Researcher: The target is a stress protein from Paenibacillus, possibly a single domain of it: MYEHLVLLKVKDSFTAEQREETVKKALAFKEEVPGILGISAGVIETENPQHKQGFALALRLTFEDKQACLHYDAHPAHQAFLKEVGPYIEEIIIADYPF

The starting nanobody, numbered sequentially along its chain, is: QVQLQESGGGLVQPGGSLTLSCAASGYTAYILAMGWFRQAPGKENEGVAAIGIFDGRTTYADSVKGRFTISRDNAKDTVYLRMNSLKPEDTAIYYCASKRSSNLEGGDFDYWGQGTQVTVSS

Predicted complex (target, then binder):
């Protein structure tokens, strides 16, 4: 199995409503993208600012294998998501690992 | 991993033109901005131009405004630097770079190409 973790820091202009909609669109990947075994996404509620470091959104995708993760990278649903959210992303952290 | 490959450098006379290309490969989904930097002999690396991959916003160094144009293809895997009215002071190694942020300012780019030489001389 292969884990794909993403943290997003977004511009203040990306509203709370847009952030919630982004979460809903990410969760829909489970139905749209082959090879996703599990997904979670949410608006980060970490209270300690030094732990949160200004990041606003988290995504966790569990793939069947690394190849499924690579296919997700190029998948039209993921590309459409990035086209919508990409202009608002200030920083991104990605952690990929097999397990 | 993202790999960046520059091409299109060379020798050109003052007043001439060149177009540089930068092809991105590997894990390119989170490339949100790309840019061109240059380093002349004995000088610090300077930003030349940058473009937002999804919004098409551009920035330019003051020294190249009106002469250089950054653009991208529809696939978003290649960016170009069209350089017109070239001057001897444009002589440098030109580097392509990419970042995982929509902010075009600053030098915090994640991945860098090998560079391509541009020489403007009679």
């Amino acid at each position: 199995m292969y884990e794909h973790l993403v943290l997003l820091k977004v511009k203040d202009s990306f509203t709370a409503e847009q952030r919630e909609e982004t979460v809903k669109k990410a969760l829909a990947f489970k139905e749209e993208v082959p090879g996703i075994l599990g997904i979670s996404a949410g608006v980060i509620e970490t209270e300690n600012p030094q732990h949160k470091q200004g990041f606003a959104l988290a995504l966790r995708l569990t793939f069947e294998d690394k190849q499924a993760c690579l296919h997700y990278d190029a998948h039209p649903a993921h590309q459409a998501f990035l086209k919508e959210v990409g202009p608002y992303i200030e920083e991104i952290i990605i952690a990929d690992y097999p397990f | 991993q993202v790999q960046l490959q520059e091409s299109g450098g060379g020798l050109v006379q003052p007043g001439g033109s060149l177009t540089l290309s930068c092809a991105a490969s590997g894990y390119t989904a989170y490339i949100l901005a790309m840019g061109w930097f240059r380093q002349a002999p004995g000088k610090e690396n300077e930003g030349v131009a940058a473009i937002g991959i999804f919004d098409g916003r551009t920035t330019y160094a003051d020294s190249v405004k009106g002469r250089f144009t950054i653009s991208r293809d529809n696939a978003k895997d290649t960016v170009y630097l069209r350089m017109n009215s070239l001057k001897p002071e444009d002589t440098a190694i030109y580097y392509c770079a990419s970042k995982r942020s929509s902010n075009l300012e600053g030098g915090d780019f994640d991945y860098w190409g090998q560079g391509t030489q541009v020489t403007v001389s009679s």

Modeller: All structures and binding changes here are computed rather than measured, with each outcome reflecting how a structure prediction model rates that variant's interface.

Researcher: What happens with the nanobody's Tyr27 to Val in CDR1, together with Asp55 to Gly in CDR2?

Modeller: Predicted binding is reduced. Tyr27 lies against the target's Asp73 and Asp55 against its Pro87, but the variant cannot be placed with confidence. Both side chains shrink, and either loss could matter. The starting sequence remains the working design.

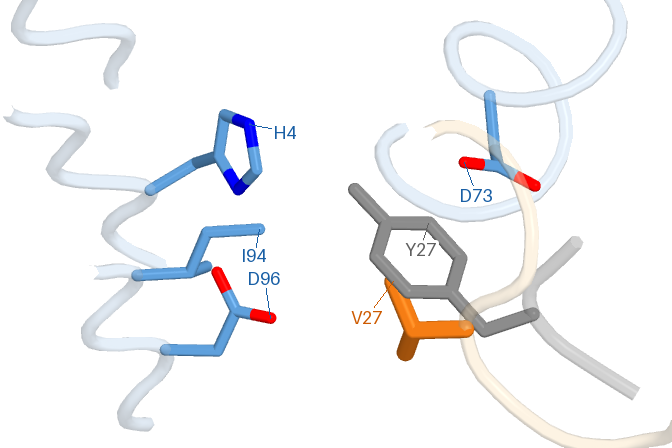
Tyr27 to Val near the target's His4, Asp73, Ile94 and Asp96, with the old side chain gray, the new one orange and target residues blue. Dashes in these pictures mark polar contacts in a single prediction; the text goes by what most predictions agree on, which may be fewer bonds.

Researcher: And Phe54 to Tyr, in CDR2?

Modeller: That is predicted to be beneficial, and it enters the working design. The ring keeps the target's Leu82 and Pro87 and trades Lys83 for Gly86. The binder's Thr28 and Ser102 gain backbone hydrogen bonds to the target's Asp73 and Glu90, and Tyr30 reaches its His4, though Arg100 and Ser101 lose contacts. The added hydroxyl has no evident partner, so the benefit may come from a subtle reseating of the loops.

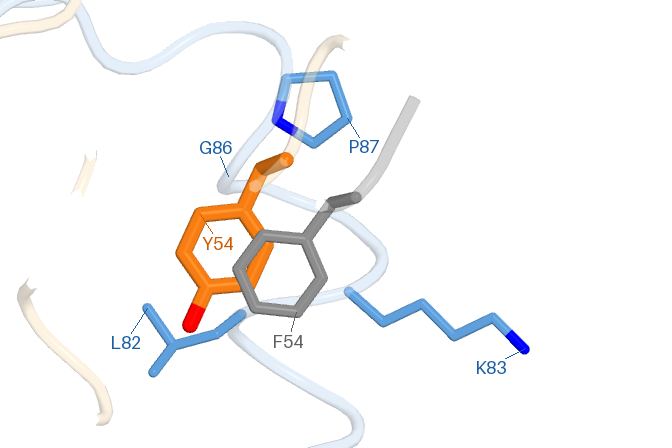
Phe54 to Tyr, with the target's Leu82, Lys83, Gly86 and Pro87.

Researcher: What about Leu32 to Lys, in CDR1?

Modeller: Predicted binding is sharply reduced, with no reliable placement, so Leu stays. It nestles against the target's Ile89 and Ile92, where a charged amine would probably lose water without finding a partner.

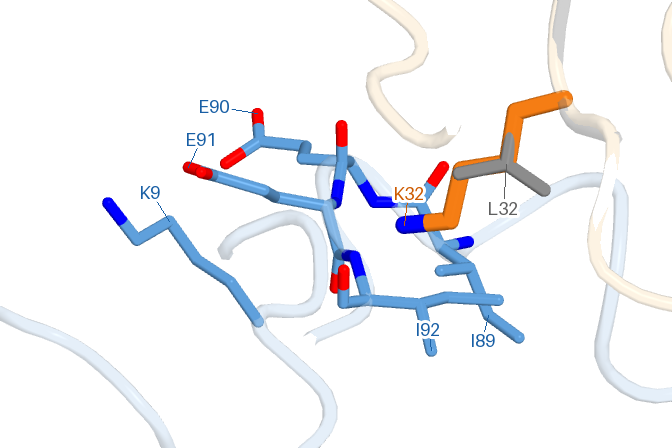
Leu32 to Lys, overlaid on the earlier pose near the target's Ile89, Glu90, Glu91 and Ile92.

Researcher: Suppose we combine Tyr27 to Phe with Arg100 to Tyr, in CDR3.

Modeller: The pair is predicted to stabilize the complex, and both are carried forward. Phe27 keeps the target's Leu70 and Asp73 and extends to Lys66 and Cys69 on the same helix. Tyr100 preserves the backbone hydrogen bond to the target's Ile92 and adds packing on Ile94. Both plausibly improve nonpolar contact, but this step cannot divide the credit.

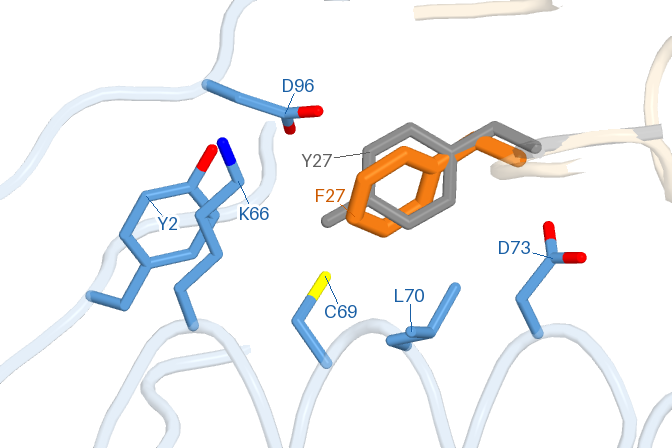
Tyr27 to Phe, with the target's Lys66, Cys69, Leu70 and Asp73.

Researcher: How does Leu32 to Asn fare?

Modeller: It is predicted to be strongly deleterious and is dropped. Asn hydrogen-bonds to the backbone of the target's Gly86 but gives up Leu's packing on Ile89, Glu91 and Ile92. The binder's Tyr100 and Ser102 also lose their backbone pairing with that strand. Replacement polar contacts apparently cannot make up for this.

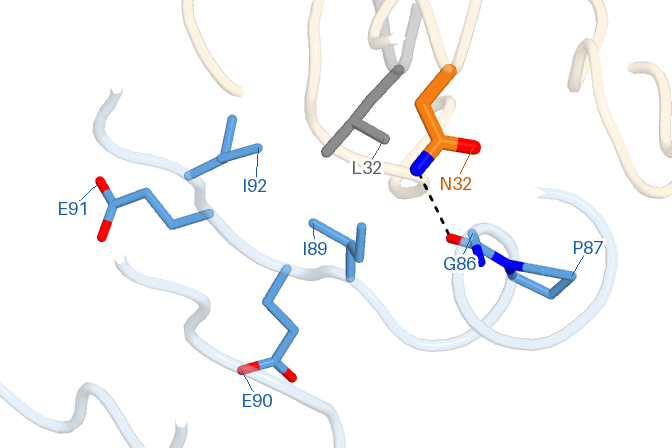
Leu32 to Asn, with the target's Gly86, Ile89, Glu91 and Ile92.

Researcher: What does Phe27 to Leu do?

Modeller: Predicted binding is reduced, so Phe remains. Leu still touches the target's Leu70 and Asp73 but no longer Lys66 or Cys69. Being hydrophobic seems insufficient without the ring's breadth.

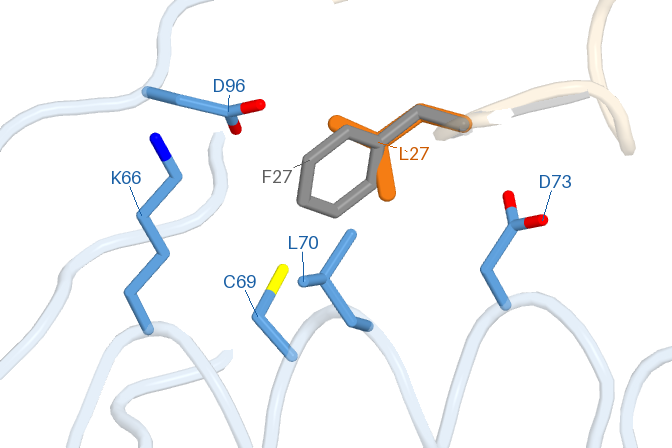
Phe27 to Leu, with the target's Lys66, Cys69, Leu70 and Asp73.

Researcher: And Gly26 to Asn in CDR1, alongside Tyr100 to Gly?

Modeller: These are predicted to destabilize the complex greatly, and neither is kept. No dependable pose emerges. Gly26 only grazes the target's Leu70 and Asp73, while Tyr100 rests on its Ile94. Removing the ring may cost packing, and replacing a glycine may strain CDR1, but the effects cannot be separated.

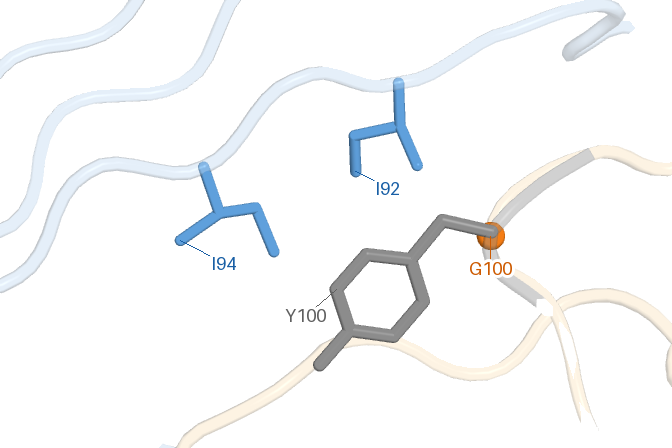
Tyr100 to Gly, with the target's Ile92 and Ile94.

Researcher: What about Phe27 to Ile with Tyr100 to Ser?

Modeller: Predicted binding is reduced, and the working design stands. Like Leu, Ile27 misses the target's Lys66 and Cys69. Ser100 merely brushes the target, losing both the Ile92 backbone bond and the Ile94 packing. The binder's Tyr30 and Leu32 also slip off the target's Val6 and Glu91. Either substitution could contribute.

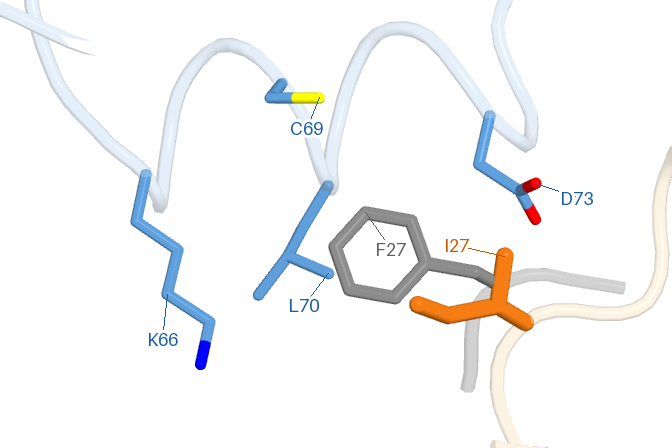
Phe27 to Ile, with the target's Lys66, Cys69, Leu70 and Asp73.

Researcher: How about Tyr30 to Lys, in CDR1?

Modeller: It is predicted to be highly deleterious, so Tyr stays. Tyr30 hydrogen-bonds to the target's His4 and His78 and packs among Val6, Leu82, Ile92 and Ile94, between helix and sheet. Lys forms a salt bridge with the target's Asp73 but retains only the packing on His78 and Ile94. A flexible charged chain probably fills this pocket poorly.

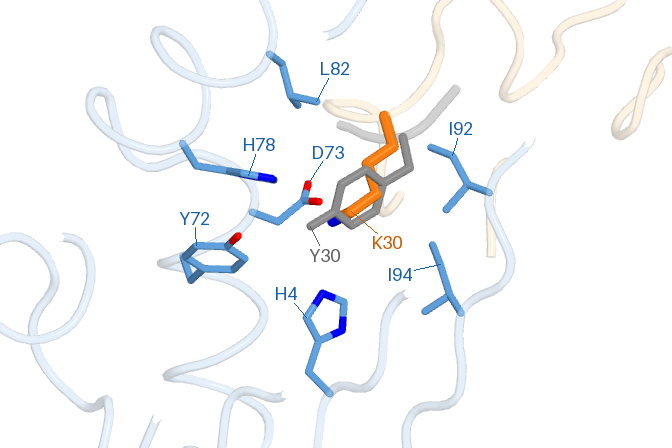
Tyr30 to Lys, with the target's His4, Asp73, His78, Leu82, Ile92 and Ile94.

Researcher: And Ser101 to Lys, in CDR3?

Modeller: Predicted binding is improved, and Lys101 joins the working design. Ser hardly reaches the target's Glu90 and Glu91, whereas the longer Lys lies against Glu91. Positive charge may suit this acidic stretch, although no salt bridge appears.

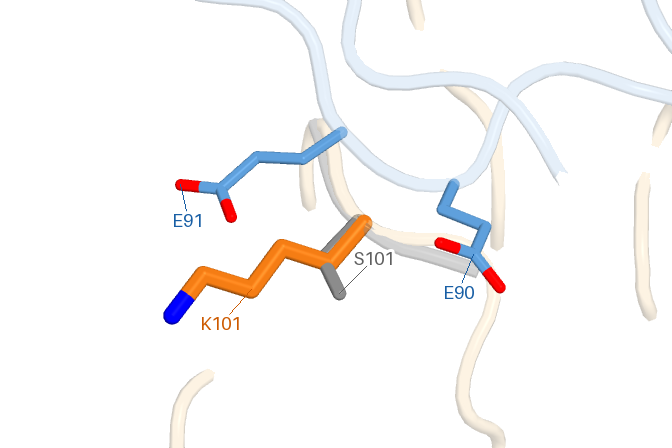
Ser101 to Lys, with the target's Glu90 and Glu91.

Researcher: What follows from Ala29 to Val in CDR1, plus Tyr100 to Asn?

Modeller: Predicted binding is greatly reduced, the pose becomes uncertain, and both are discarded. Ala29 sits against the target's Asp73 and bonds to it through the backbone, so branched Val might crowd it. Asn100 lacks the ring that covers the target's Ile92 and Ile94. Either could be responsible.

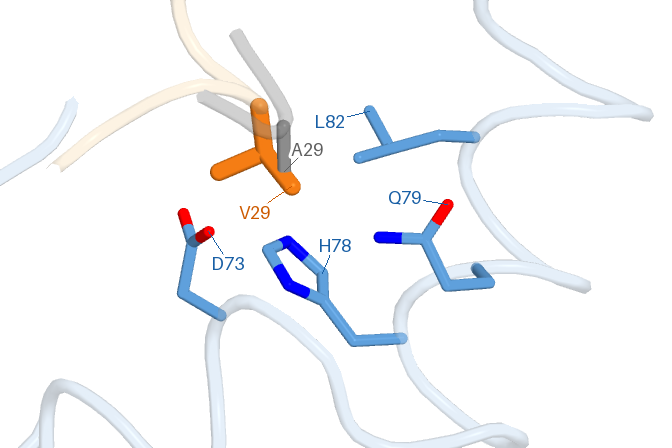
Ala29 to Val, overlaid on the earlier pose near the target's Asp73, His78, Gln79 and Leu82.

Researcher: What about Tyr54 to Thr?

Modeller: That is predicted to destabilize the complex markedly, so Tyr is retained. Thr touches the target's Gly86 but loses Leu82 and Pro87, and the binder's Tyr30 parts from the target's His4. Both Phe and Tyr span this helical surface, which suggests that it takes a broad ring.

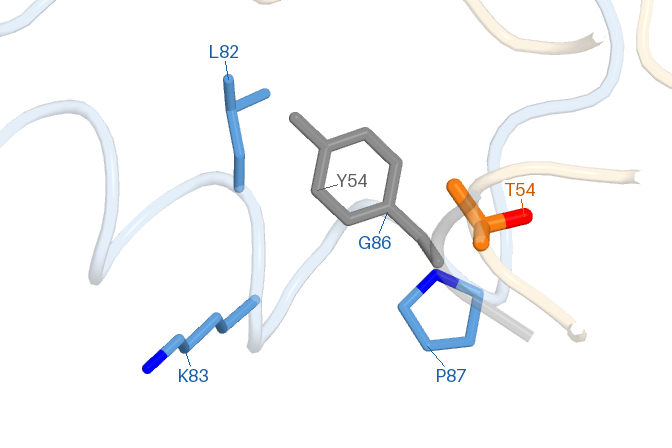
Tyr54 to Thr, with the target's Leu82, Lys83, Gly86 and Pro87.

Researcher: And Phe27 to Lys?

Modeller: It is predicted to be strongly deleterious, and Phe stays. Lys forms salt bridges with the target's Asp73 and Asp96 but abandons the helix packing. The binder's Thr28 and Ala29 also lose their backbone bonds to Asp73, though Tyr30 gains a hydrogen bond to it. The charge pairing seems to come at the expense of CDR1's fit.

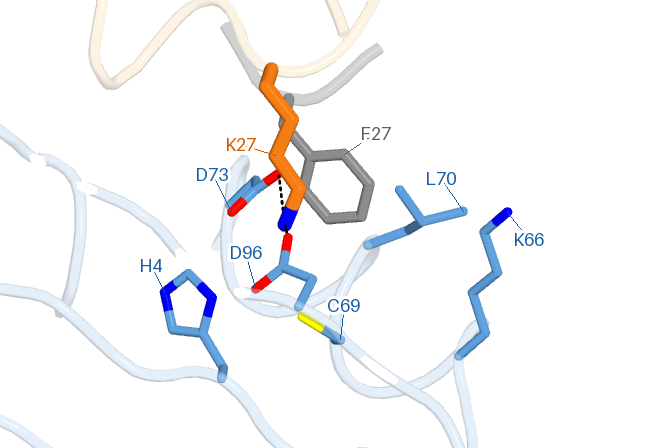
Phe27 to Lys, with the target's Lys66, Cys69, Leu70, Asp73 and Asp96.

Researcher: What happens with Tyr30 to Leu?

Modeller: Predicted binding is severely reduced, with no trustworthy pose, so we keep Tyr. Leu is nonpolar, but it is shorter and cannot hydrogen-bond to the target's His4 and His78. The pocket may need the ring, the hydroxyl or both.

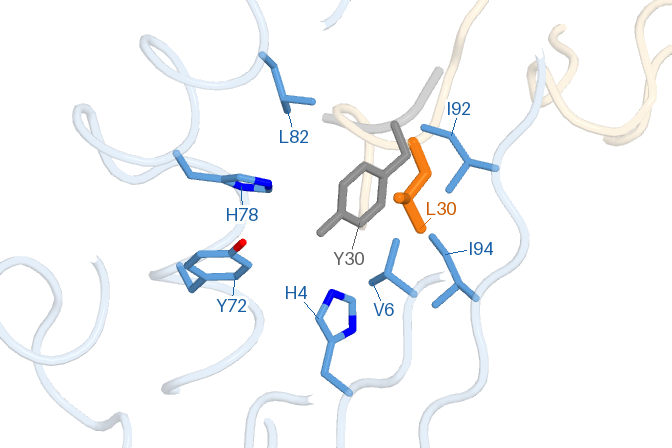
Tyr30 to Leu, overlaid on the earlier pose near the target's His4, His78, Leu82, Ile92 and Ile94.

Researcher: How does Ser102 to Thr, in CDR3, compare?

Modeller: Predicted binding is reduced, and Ser remains. Thr keeps the packing and backbone pairing with the target's Glu90 and even adds a hydrogen bond to that residue's backbone. The contacts do not explain the decline.

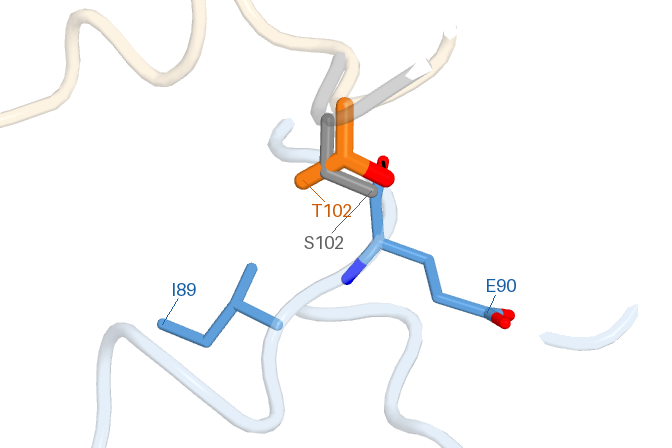
Ser102 to Thr, with the target's Ile89 and Glu90.

Researcher: And Phe27 to Leu together with Tyr30 to Arg?

Modeller: The combination is predicted to be very deleterious and is set aside. Leu27 again misses the target's Lys66 and Cys69. Arg30 makes salt bridges with the target's Asp73 and Asp96 but loses the histidine bonds and all pocket packing except Ile94. Leu27 alone costs less in an earlier design, so Arg probably adds to the loss.

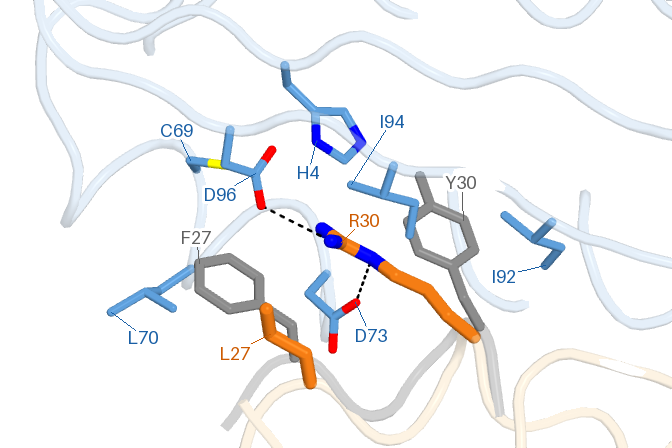
Tyr30 to Arg and Phe27 to Leu, with the target's His4, Leu70, Asp73, Ile94 and Asp96.

Researcher: What does Leu32 to Lys do in the present working design?

Modeller: Predicted binding is again sharply reduced, with no confident placement, and Leu stays. It packs on the target's Ile89, Glu91 and Ile92. Despite the nearby glutamate, this site appears to favor a nonpolar side chain, as the Asn result also suggests.

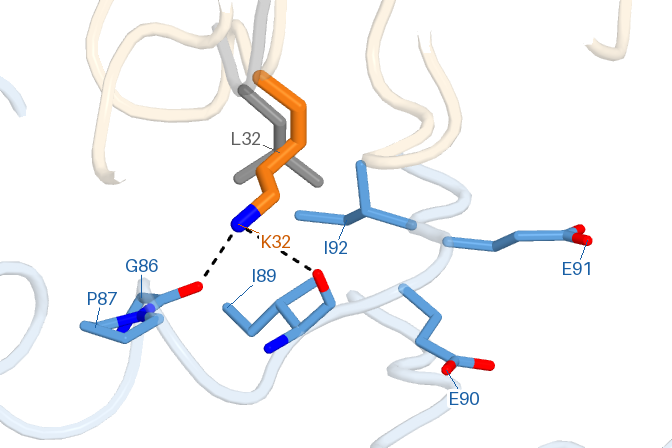
Leu32 to Lys, with the target's Ile89, Glu90, Glu91 and Ile92.

Researcher: And Tyr100 to Glu?

Modeller: It is predicted to destabilize the complex substantially, so Tyr is kept. The backbone bond to the target's Ile92 survives, but packing on Ile92 and Ile94 disappears. As a lone substitution, it shows that this side chain matters to the prediction. Lost nonpolar contact and repulsion from the acidic strand could both contribute.

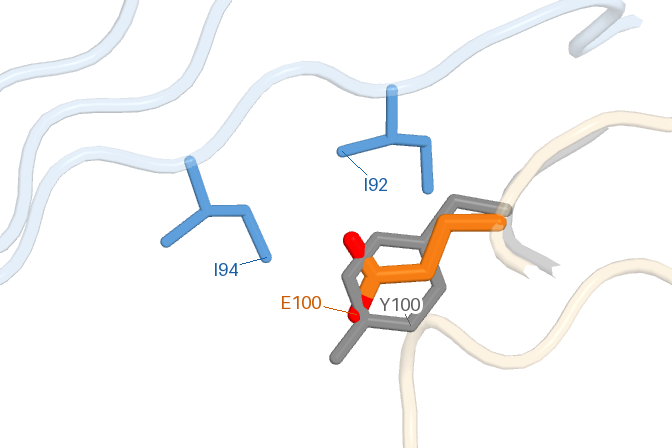
Tyr100 to Glu, with the target's Ile92 and Ile94.

Researcher: Which design comes out best overall?

Modeller: The one carrying Tyr27 to Phe, Phe54 to Tyr, Arg100 to Tyr and Ser101 to Lys. Its modelled interface is confident, and predicted binding is greatly improved over the start. Its sequence is: QVQLQESGGGLVQPGGSLTLSCAASGFTAYILAMGWFRQAPGKENEGVAAIGIYDGRTTYADSVKGRFTISRDNAKDTVYLRMNSLKPEDTAIYYCASKYKSNLEGGDFDYWGQGTQVTVSS

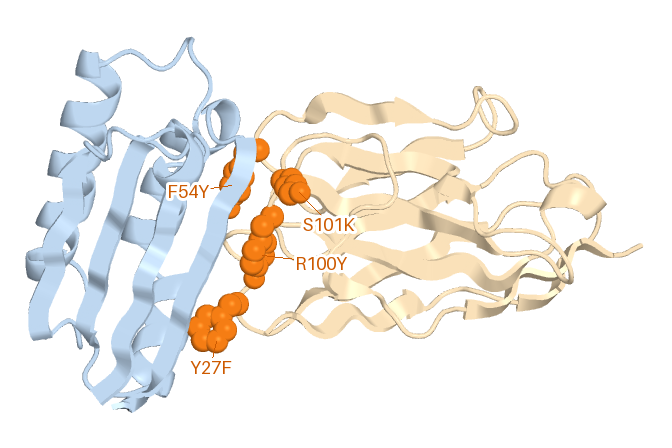
The final complex, with the target pale blue, the binder pale orange and side chains differing from the start as orange spheres.

Researcher: What does this target want from a binder?

Modeller: The predictions favor aromatic rings on its helices and sheet. The binder's Tyr30 fills the pocket by the target's Leu82, Ile92 and Ile94 while bonding to His4 and His78. Binder Phe27 covers the target's Lys66, Cys69 and Leu70, Tyr54 spans its Leu82 to Pro87, and Tyr100 covers its Ile92 and Ile94. Nonpolar Leu32 suits the target's Ile89 and Ile92, and Lys101 suits its Glu91.

They also favor preserving backbone bonds, from the binder's Thr28 and Ala29 to the target's Asp73, and from Tyr100 and Ser102 to its Ile92 and Glu90. They disfavor shrinking the rings, placing polar side chains at binder position 32, Glu at 100 or Thr at 102, and trading the packing at 27 or 30 for salt bridges.